Interviewer: What surface does this antibody Fv cover on its target, a GIN domain-containing protein from Xanthomonadaceae?

The target, possibly one domain of the protein: LVGSGDLKAREVHGAAEVAKVQSGEIKLHGVAGNIKIGTIGSGDVDIRDVQGNVNVESVASGALNVRKVRGDLSVAHKGSGDIDVSEVSGSTRVPTDK

The starting design: VH: DVQLQESGPSLVKPSQTLSLTCSVTGDSITNAAWSWIRKFPGNRLEYMGFVYNDGSTDYNPSLKSRISITRDTSKNQYYLDLNSVTTEDTATYYCANGLFQYWGQGTLVTVSA VL: DIVLTQSPATLSVTPGNSVSLSCRASQSILIGLHWYQQKSHESPRLLIKYASQSMSGIPSRFSGSGSGTDFTLSINSVETEDFGMYFCQQNYDDPLTFGGGTKLEIK

Structure prediction before any mutation:
């Protein structure tokens, strides 16, 4: 859970899991394993250079920016927020804008 | 069930451009990344490059001045162009998905005068 | 570039015996190593991903282990269908690279 504060991590040697990002800012750069995020509320999440998969359950009004994933990327649900994804070696599954 | 199949000429003369097509069935090429890999005589495998779901590319630096990977989403095909070939480019060329799980059958391309 | 060194280059085995194939990386790649089988006139077949995760449909006699720089593919009770080439491949850093291969052949 990340409320309105910021979290920045570099060179994460294992997996990363975040249940919620409410209004804070998350930066995950250089992750050796999988990333799993539950809900992104109005906060911003920046993910770069992931060796495994990235799975996000929901993006409400916040932003999700992902660059360089060696596995698959999926986002199950999207509200009004922005999702910007590039350089995914596997499958990319992201809801389309309405 | 994703299937890939290479097509193109089996003989190319030195200094010409080697051009190959990969036809993909069973999934849209816009849903994933796709790659080219080659196997030289003597069983050495070399990663050549990717084309990503948005059409952007990443190339092995050893080839970057000579390689181009493009795609045609309406045909569900992606392509390899390798410029200025020499006999050292003689190899079996494979297309594969970005995770190197699904591979085409491979096509031997010989470069000789 | 990360160099993957496979040994031995050729491994002769009588069916029914077990073997181990080695792949050593020139720097740590954590668990970012994958194993492929390629039989004559076939495309490579992914056996093991991330050092030890067997792909669906791969016989249980195949297993992978290791991390960092030293990795092993084990084949328990080799069957005649197992003969062919085996390659390791790292997906840890660009450019992606393959090992030189081990040929598994009948003794």
């Amino acid at each position: 859970l990340v409320g309105s504060g910021d979290l920045k991590a570099r060179e994460v040697h294992g997996a990363a899991e975040v249940a919620k990002v409410q209004s804070g800012e998350i930066k995950l750069h250089g992750v050796a394993g999988n990333i799993k995020i539950g809900t992104i509320g109005s906060g911003d999440v920046d993910i770069r250079d992931v060796q495994g998969n990235v799975n996000v359950e929901s993006v409400a009004s916040g932003a999700l920016n992902v660059r360089k994933v060696r596995g698959d990327l999926s986002v199950a649900h999207k509200g009004s927020g922005d999702i910007d994804v590039s350089e995914v070696s596997g499958s990319t599954r992201v809801p389309t804008d309405k | 069930d994703v299937q890939l199949q290479e097509s193109g000429p089996s003989l190319v003369k030195p200094s010409q451009t080697l051009s190959l097509t990969c036809s993909v069935t069973g999934d849209s090429i816009t849903n994933a990344a796709w790659s080219w890999i080659r196997k030289f005589p003597g069983n050495r495998l070399e990663y050549m490059g990717f084309v990503y779901n948005d059409g952007s590319t990443d190339y092995n630096p050893s080839l970057k001045s000579r390689i181009s990977i493009t795609r045609d989403t309406s045909k569900n095909q992606y392509y390899l162009d390798l410029n200025s070939v020499t006999t050292e480019d003689t190899a079996t060329y494979y297309c594969a998905n970005g995770l190197f799980q699904y591979w085409g059958q491979g096509t031997l391309v010989t470069v000789s005068a | 570039d990360i160099v993957l060194t496979q040994s031995p280059a050729t491994l002769s085995v009588t069916p029914g015996n077990s073997v181990s194939l080695s792949c050593r990386a020139s720097q740590s790649i954590l668990i970012g190593l994958h194993w492929y089988q390629q039989k004559s006139h076939e495309s490579p077949r992914l056996l093991i991903k991330y050092a030890s995760q067997s792909m669906s449909g791969i016989p249980s006699r195949f297993s992978g282990s290791g991390s960092g720089t030293d990795f092993t593919l084990s084949i328990n009770s080799v069957e005649t269908e197992d003969f062919g080439m085996y390659f390791c491949q790292q997906n840890y850093d660009d450019p992606l690279t393959f090992g030189g291969g081990t040929k598994l052949e009948i003794k």

Designer: It covers mostly loops. Numbering runs sequentially along each chain, without an antibody scheme. The heavy chain lies along target Glu87 to Thr92 and against Gly71, while the light chain meets target Gln51, Lys68 and Arg70. Every structure and binding effect described here is computed rather than measured.

Interviewer: What comes of the first round, light Tyr50His with light Asp93Glu?

Designer: Predicted binding is about unchanged, so the starting design remains the current lead. Histidine keeps tyrosine's hydrogen bond to the target Gln51 backbone, and either acid only grazes target Arg70. Heavy Tyr52 gains a hydrogen bond to target Lys68, without net benefit.

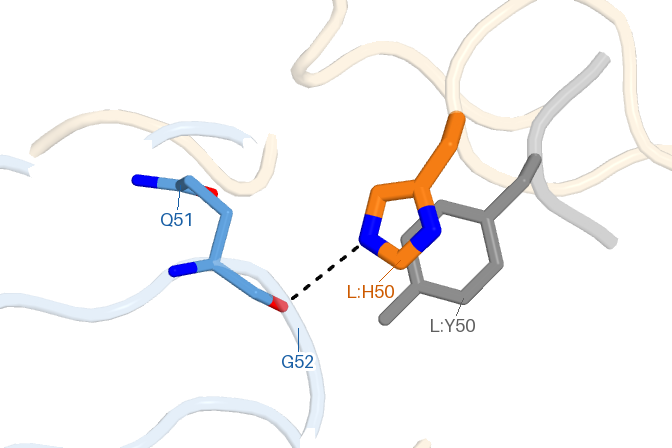
Light Tyr50His is shown by target Gln51 and Gly52, with the old side chain gray, the new orange and the target blue. These views use one predicted model apiece and draw its polar contacts as dashes; the description keeps to bonds found in a majority of the models.

Interviewer: What about heavy Leu99Phe with light Leu30Ile?

Designer: That is a large predicted loss. Heavy Leu99, in CDR-H3, rests against target Gly71, Ser89 and Gly90, while light Leu30 skims target Ala32. The variant cannot be placed reliably. A ring may be too bulky so near the target backbone, though neither mutation is isolated.

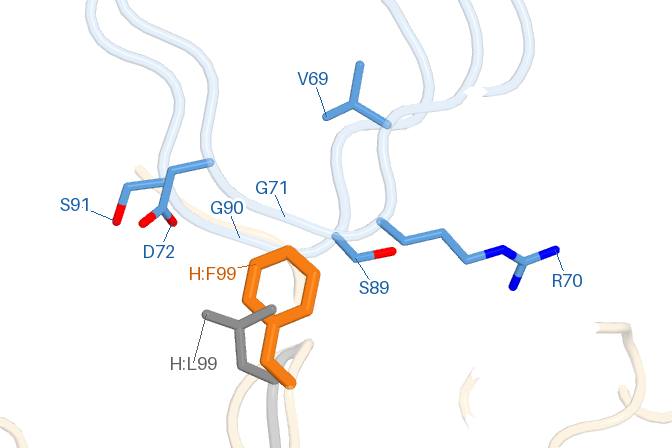
Heavy Leu99Phe is laid onto the earlier pose, near target Gly71, Ser89 and Gly90.

Interviewer: And heavy Leu99Pro with light Leu30Trp?

Designer: The pair is predicted to weaken binding greatly, leaving no dependable pose. Proline could distort CDR-H3, or tryptophan could crowd the CDR-L1 edge of the interface.

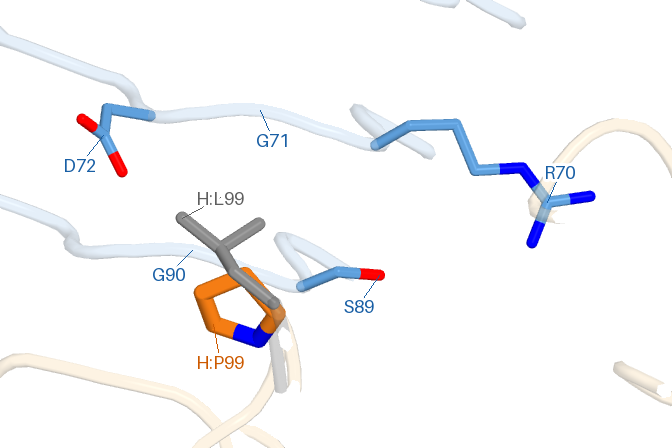
Heavy Leu99Pro appears with target Gly71, Ser89 and Gly90.

Interviewer: How does heavy Phe50Trp with heavy Leu99Ile fare?

Designer: The predicted effect is strongly negative, and the new contacts are uncertain. Both original residues border target Ser89, the CDR-H2 phenylalanine only lightly, so enlarging one while rebranching the other may spoil their shared fit.

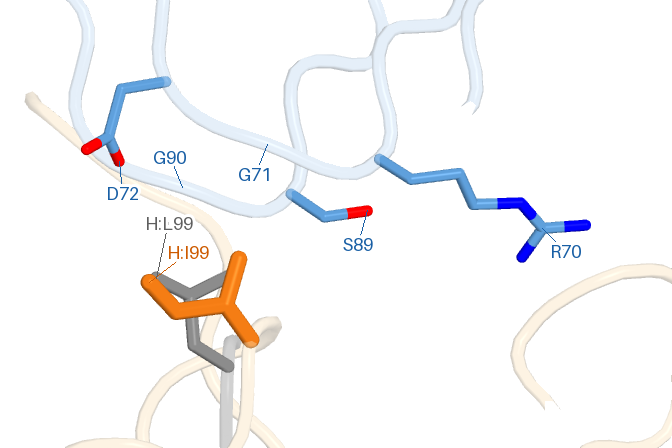
Heavy Leu99Ile is drawn beside target Gly71, Ser89 and Gly90.

Interviewer: What happens with heavy Leu99Asn and light Asp93Glu?

Designer: They are expected to reduce affinity sharply, again without a trustworthy pose. Light Asp93Glu belongs to the neutral first round, so suspicion falls on the asparagine, whose amide may substitute poorly for leucine's packing.

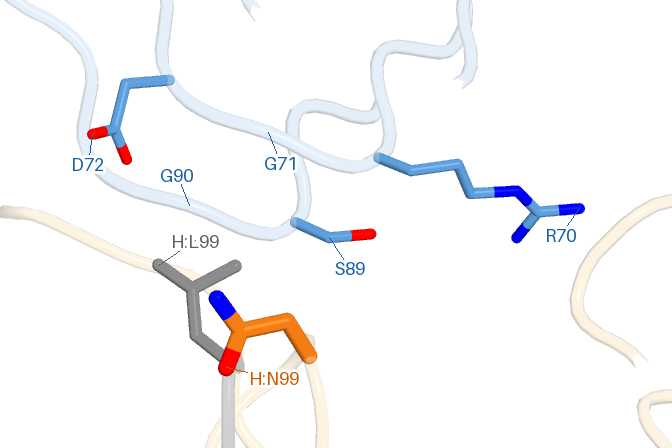
Heavy Leu99Asn is shown with target Gly71, Ser89 and Gly90.

Interviewer: And heavy Phe50Met with heavy Tyr52Gly, both in CDR-H2?

Designer: A large predicted loss follows, and the start remains the current lead. The tyrosine lies against target Glu87 and Val88, and glycine has no side chain to replace it. That could explain the unsettled pose, although methionine may contribute.

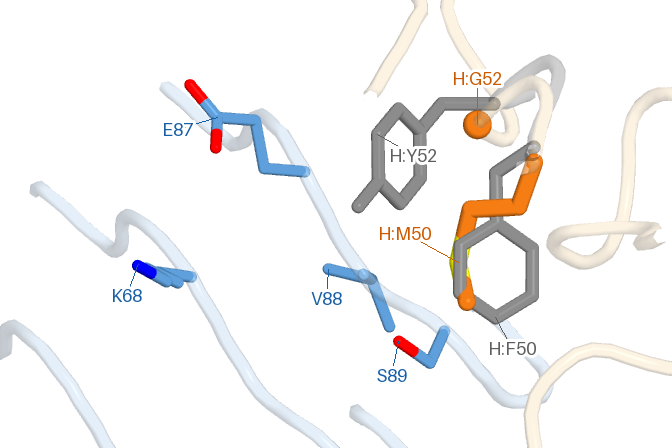
Heavy Tyr52Gly and Phe50Met appear with target Lys68, Glu87, Val88 and Ser89.

Interviewer: What about heavy Asn31Phe with light Ile31Gln?

Designer: The pair is predicted to strengthen binding and becomes the current lead. In CDR-H1, phenylalanine keeps the backbone hydrogen bond with target Thr92 and adds packing against target Arg93, whose long, flat-ended side chain suits a ring. Heavy Ala33 loses its backbone bond with target Gly90. Light position 31 makes no lasting contact either way, so the ring is a plausible but unproven cause.

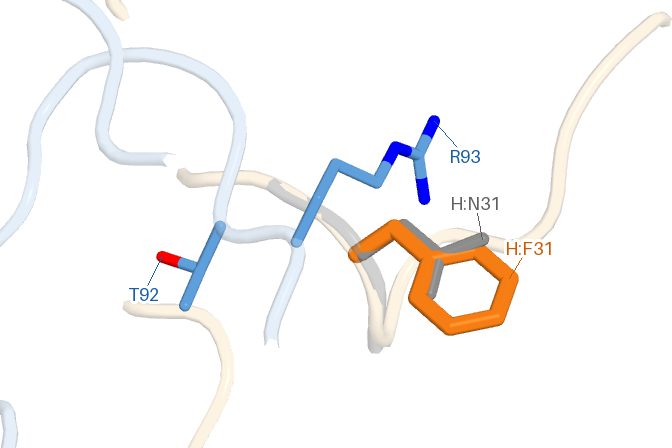
Heavy Asn31Phe is drawn beside target Thr92 and Arg93.

Interviewer: How do heavy Phe50Tyr and heavy Gly98Val fare on that lead?

Designer: Their predicted effect is strongly negative. Both original residues just brush target Ser89, and the variant has no reliable placement. Valine may crowd CDR-H3 or restrict a backbone shape that glycine allows, but tyrosine's share is unknown.

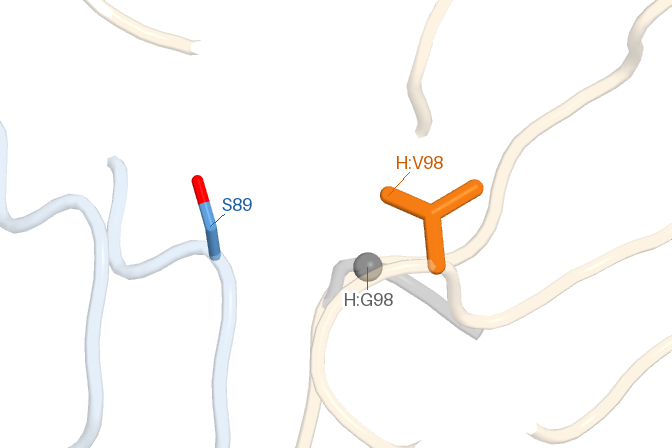
Heavy Gly98Val is laid onto the earlier pose, beside target Ser89.

Interviewer: And heavy Asn53His with light Asp93Asn?

Designer: This round gives a predicted gain, and both mutations carry forward. Where heavy Asn53 hardly reaches target Thr92, histidine sits against both Thr92 and Val85, suggesting that its ring extends the CDR-H2 packing surface. Light position 93 still only grazes target Arg70, and heavy Ala33 regains its bond with target Gly90.

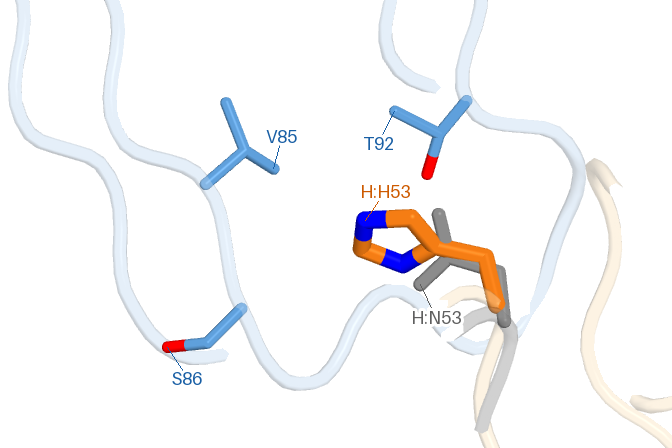
Heavy Asn53His appears with target Val85, Ser86 and Thr92.

Interviewer: What do light Asn93Trp and light Asp94Trp do in CDR-L3?

Designer: They are expected to reduce affinity greatly. The aspartate's salt bridges with target Lys68 and Arg70 vanish, and neither tryptophan holds a contact. Light Tyr92 loses its backbone bond to target Gln51, and heavy Asp58 comes near the like-charged target Glu87. A new bond from heavy His53 to the target Val85 backbone apparently cannot compensate.

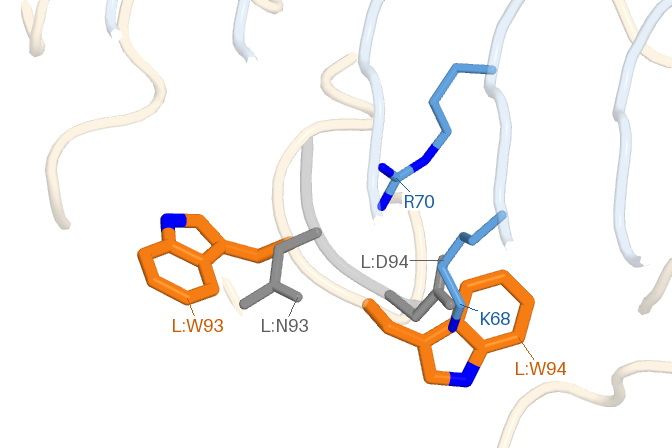
Light Asp94Trp and Asn93Trp are shown with target Lys68 and Arg70.

Interviewer: What about the reversions heavy Phe31Asn and heavy His53Asn?

Designer: The predicted effect is negative. Heavy position 31 keeps its backbone bond with target Thr92, but heavy position 53 gives up its packing on target Val85 and Thr92. Since the light mutations remain, the two rings appear to help, at least as a pair.

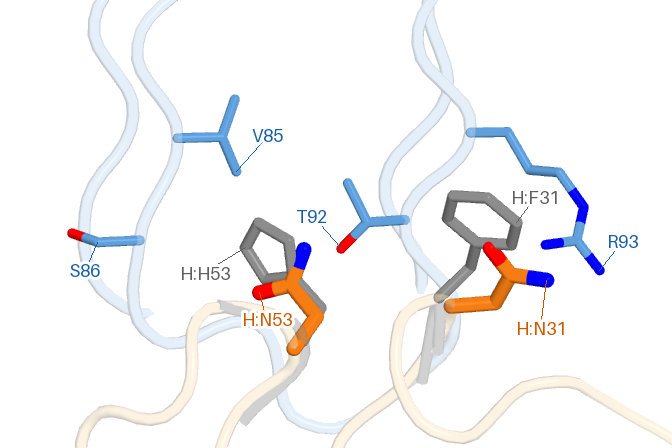
Heavy Phe31Asn and His53Asn appear with target Val85, Ser86, Thr92 and Arg93.

Interviewer: And heavy Phe31Tyr with heavy Gly98Asp?

Designer: That brings a large predicted loss, with no pose firm enough to read. Tyrosine could in principle keep the backbone bond with target Thr92. Replacing the glycine beside target Ser89 is therefore the likelier trouble, as with valine, though neither round isolates it.

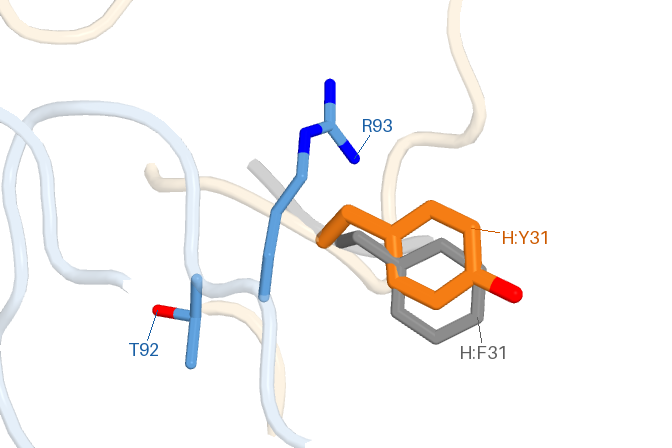
Heavy Phe31Tyr is laid onto the earlier pose, near target Thr92 and Arg93.

Interviewer: How does heavy Ala33Ser with light Tyr50Arg fare?

Designer: It is predicted to weaken binding. Serine keeps alanine's contacts and adds hydrogen bonds to the backbone of target Val88 and Ser89. In CDR-L2, arginine trades tyrosine's bond and packing at target Gln51 for a bond to the target Ala32 backbone. Leaving Gln51 may cost more than the new bonds return.

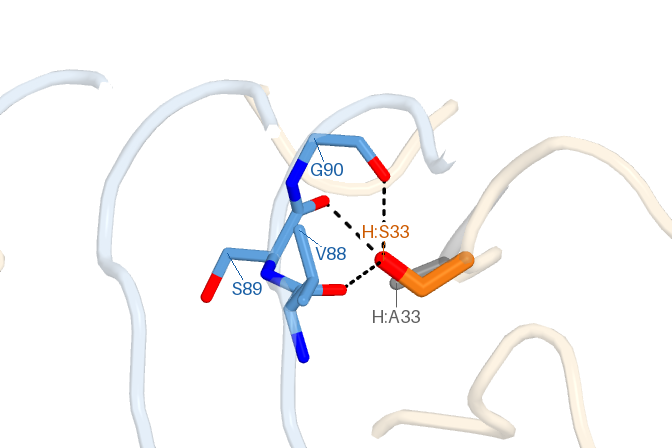
Heavy Ala33Ser is drawn beside target Val88, Ser89 and Gly90.

Interviewer: What happens with heavy Phe50Asn and light Gly32Ser?

Designer: They are expected to enhance affinity, and both join the current lead. Serine gives CDR-L1 a hydrogen bond to target Gln51, whose amide suits a hydroxyl, where glycine has no stable contact. Heavy position 50 loses its faint touch on target Ser89, and heavy Leu99 leaves target Gly71. The new bond may explain the gain, but the mutations are not separated.

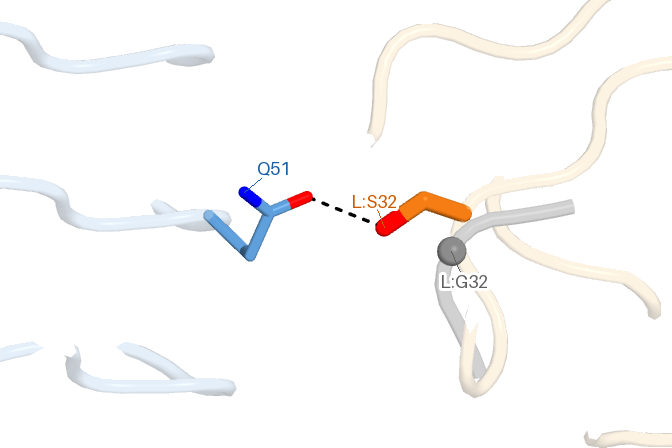
Light Gly32Ser appears with target Gln51.

Interviewer: And heavy Leu99Thr with light Leu96Gly?

Designer: The predicted effect is roughly neutral, so the current lead stays. Threonine still rests on target Ser89 but no longer on Gly90, and glycine drops a marginal contact with target Arg70. Leucine is thus not indispensable at heavy position 99. Its earlier replacements differ in both partner mutation and background, and the contacts do not explain the contrast.

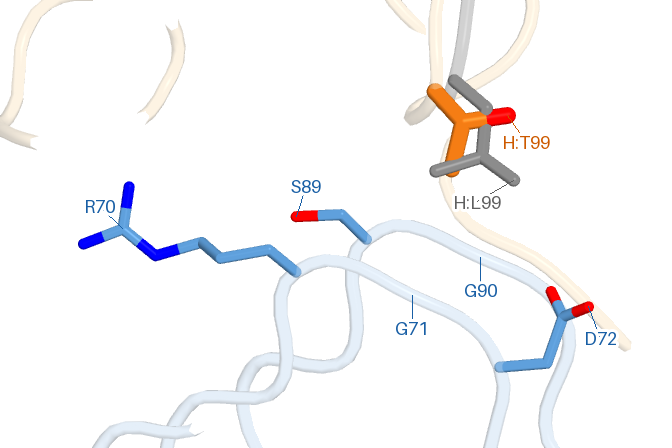
Heavy Leu99Thr is shown with target Gly71, Ser89 and Gly90.

Interviewer: Which design is best overall?

Designer: The current lead, a large predicted gain over the start with a confidently modelled interface. It carries heavy Asn31Phe, Phe50Asn and Asn53His, and light Ile31Gln, Gly32Ser and Asp93Asn.

Its sequence: VH: DVQLQESGPSLVKPSQTLSLTCSVTGDSITFAAWSWIRKFPGNRLEYMGNVYHDGSTDYNPSLKSRISITRDTSKNQYYLDLNSVTTEDTATYYCANGLFQYWGQGTLVTVSA VL: DIVLTQSPATLSVTPGNSVSLSCRASQSILQSLHWYQQKSHESPRLLIKYASQSMSGIPSRFSGSGSGTDFTLSINSVETEDFGMYFCQQNYNDPLTFGGGTKLEIK

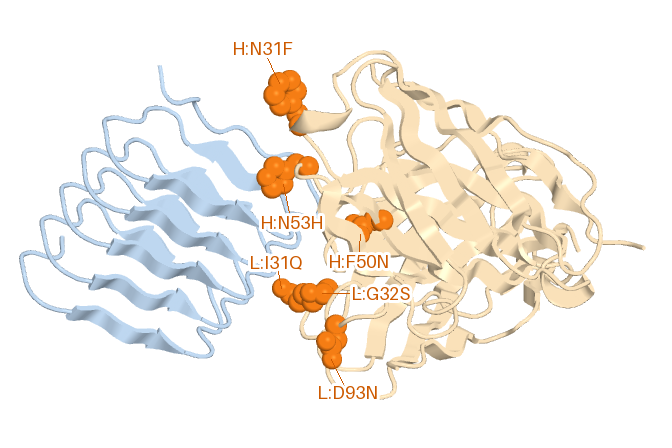
The final complex shows the target pale blue, the binder pale orange and the side chains that differ from the start as orange spheres.

Interviewer: What does this target want from a binder?

Designer: On the heavy side, the predictions favor backbone pairing flanked by rings. Heavy Phe31 and Ala33 bond to the backbone of target Thr92 and Gly90. Heavy Phe31 also covers target Arg93, which forms a salt bridge with heavy Asp27. Heavy Tyr52 covers target Glu87 and Val88, heavy His53 covers target Val85 and Thr92, and heavy Leu99 meets target Ser89 and Gly90.

On the light side, they favor hydrogen bonds to target Gln51 from light Ser32, Tyr50 and the Tyr92 backbone, plus an acid at light position 94 facing target Lys68 and Arg70.

Because the mutations come in pairs, the cautions are inferences. The predictions discourage removing that acid or the heavy Tyr52 ring, enlarging heavy Gly98, or pulling light position 50 away from target Gln51. At heavy position 99, leucine is the safest choice, with threonine tolerated in one setting.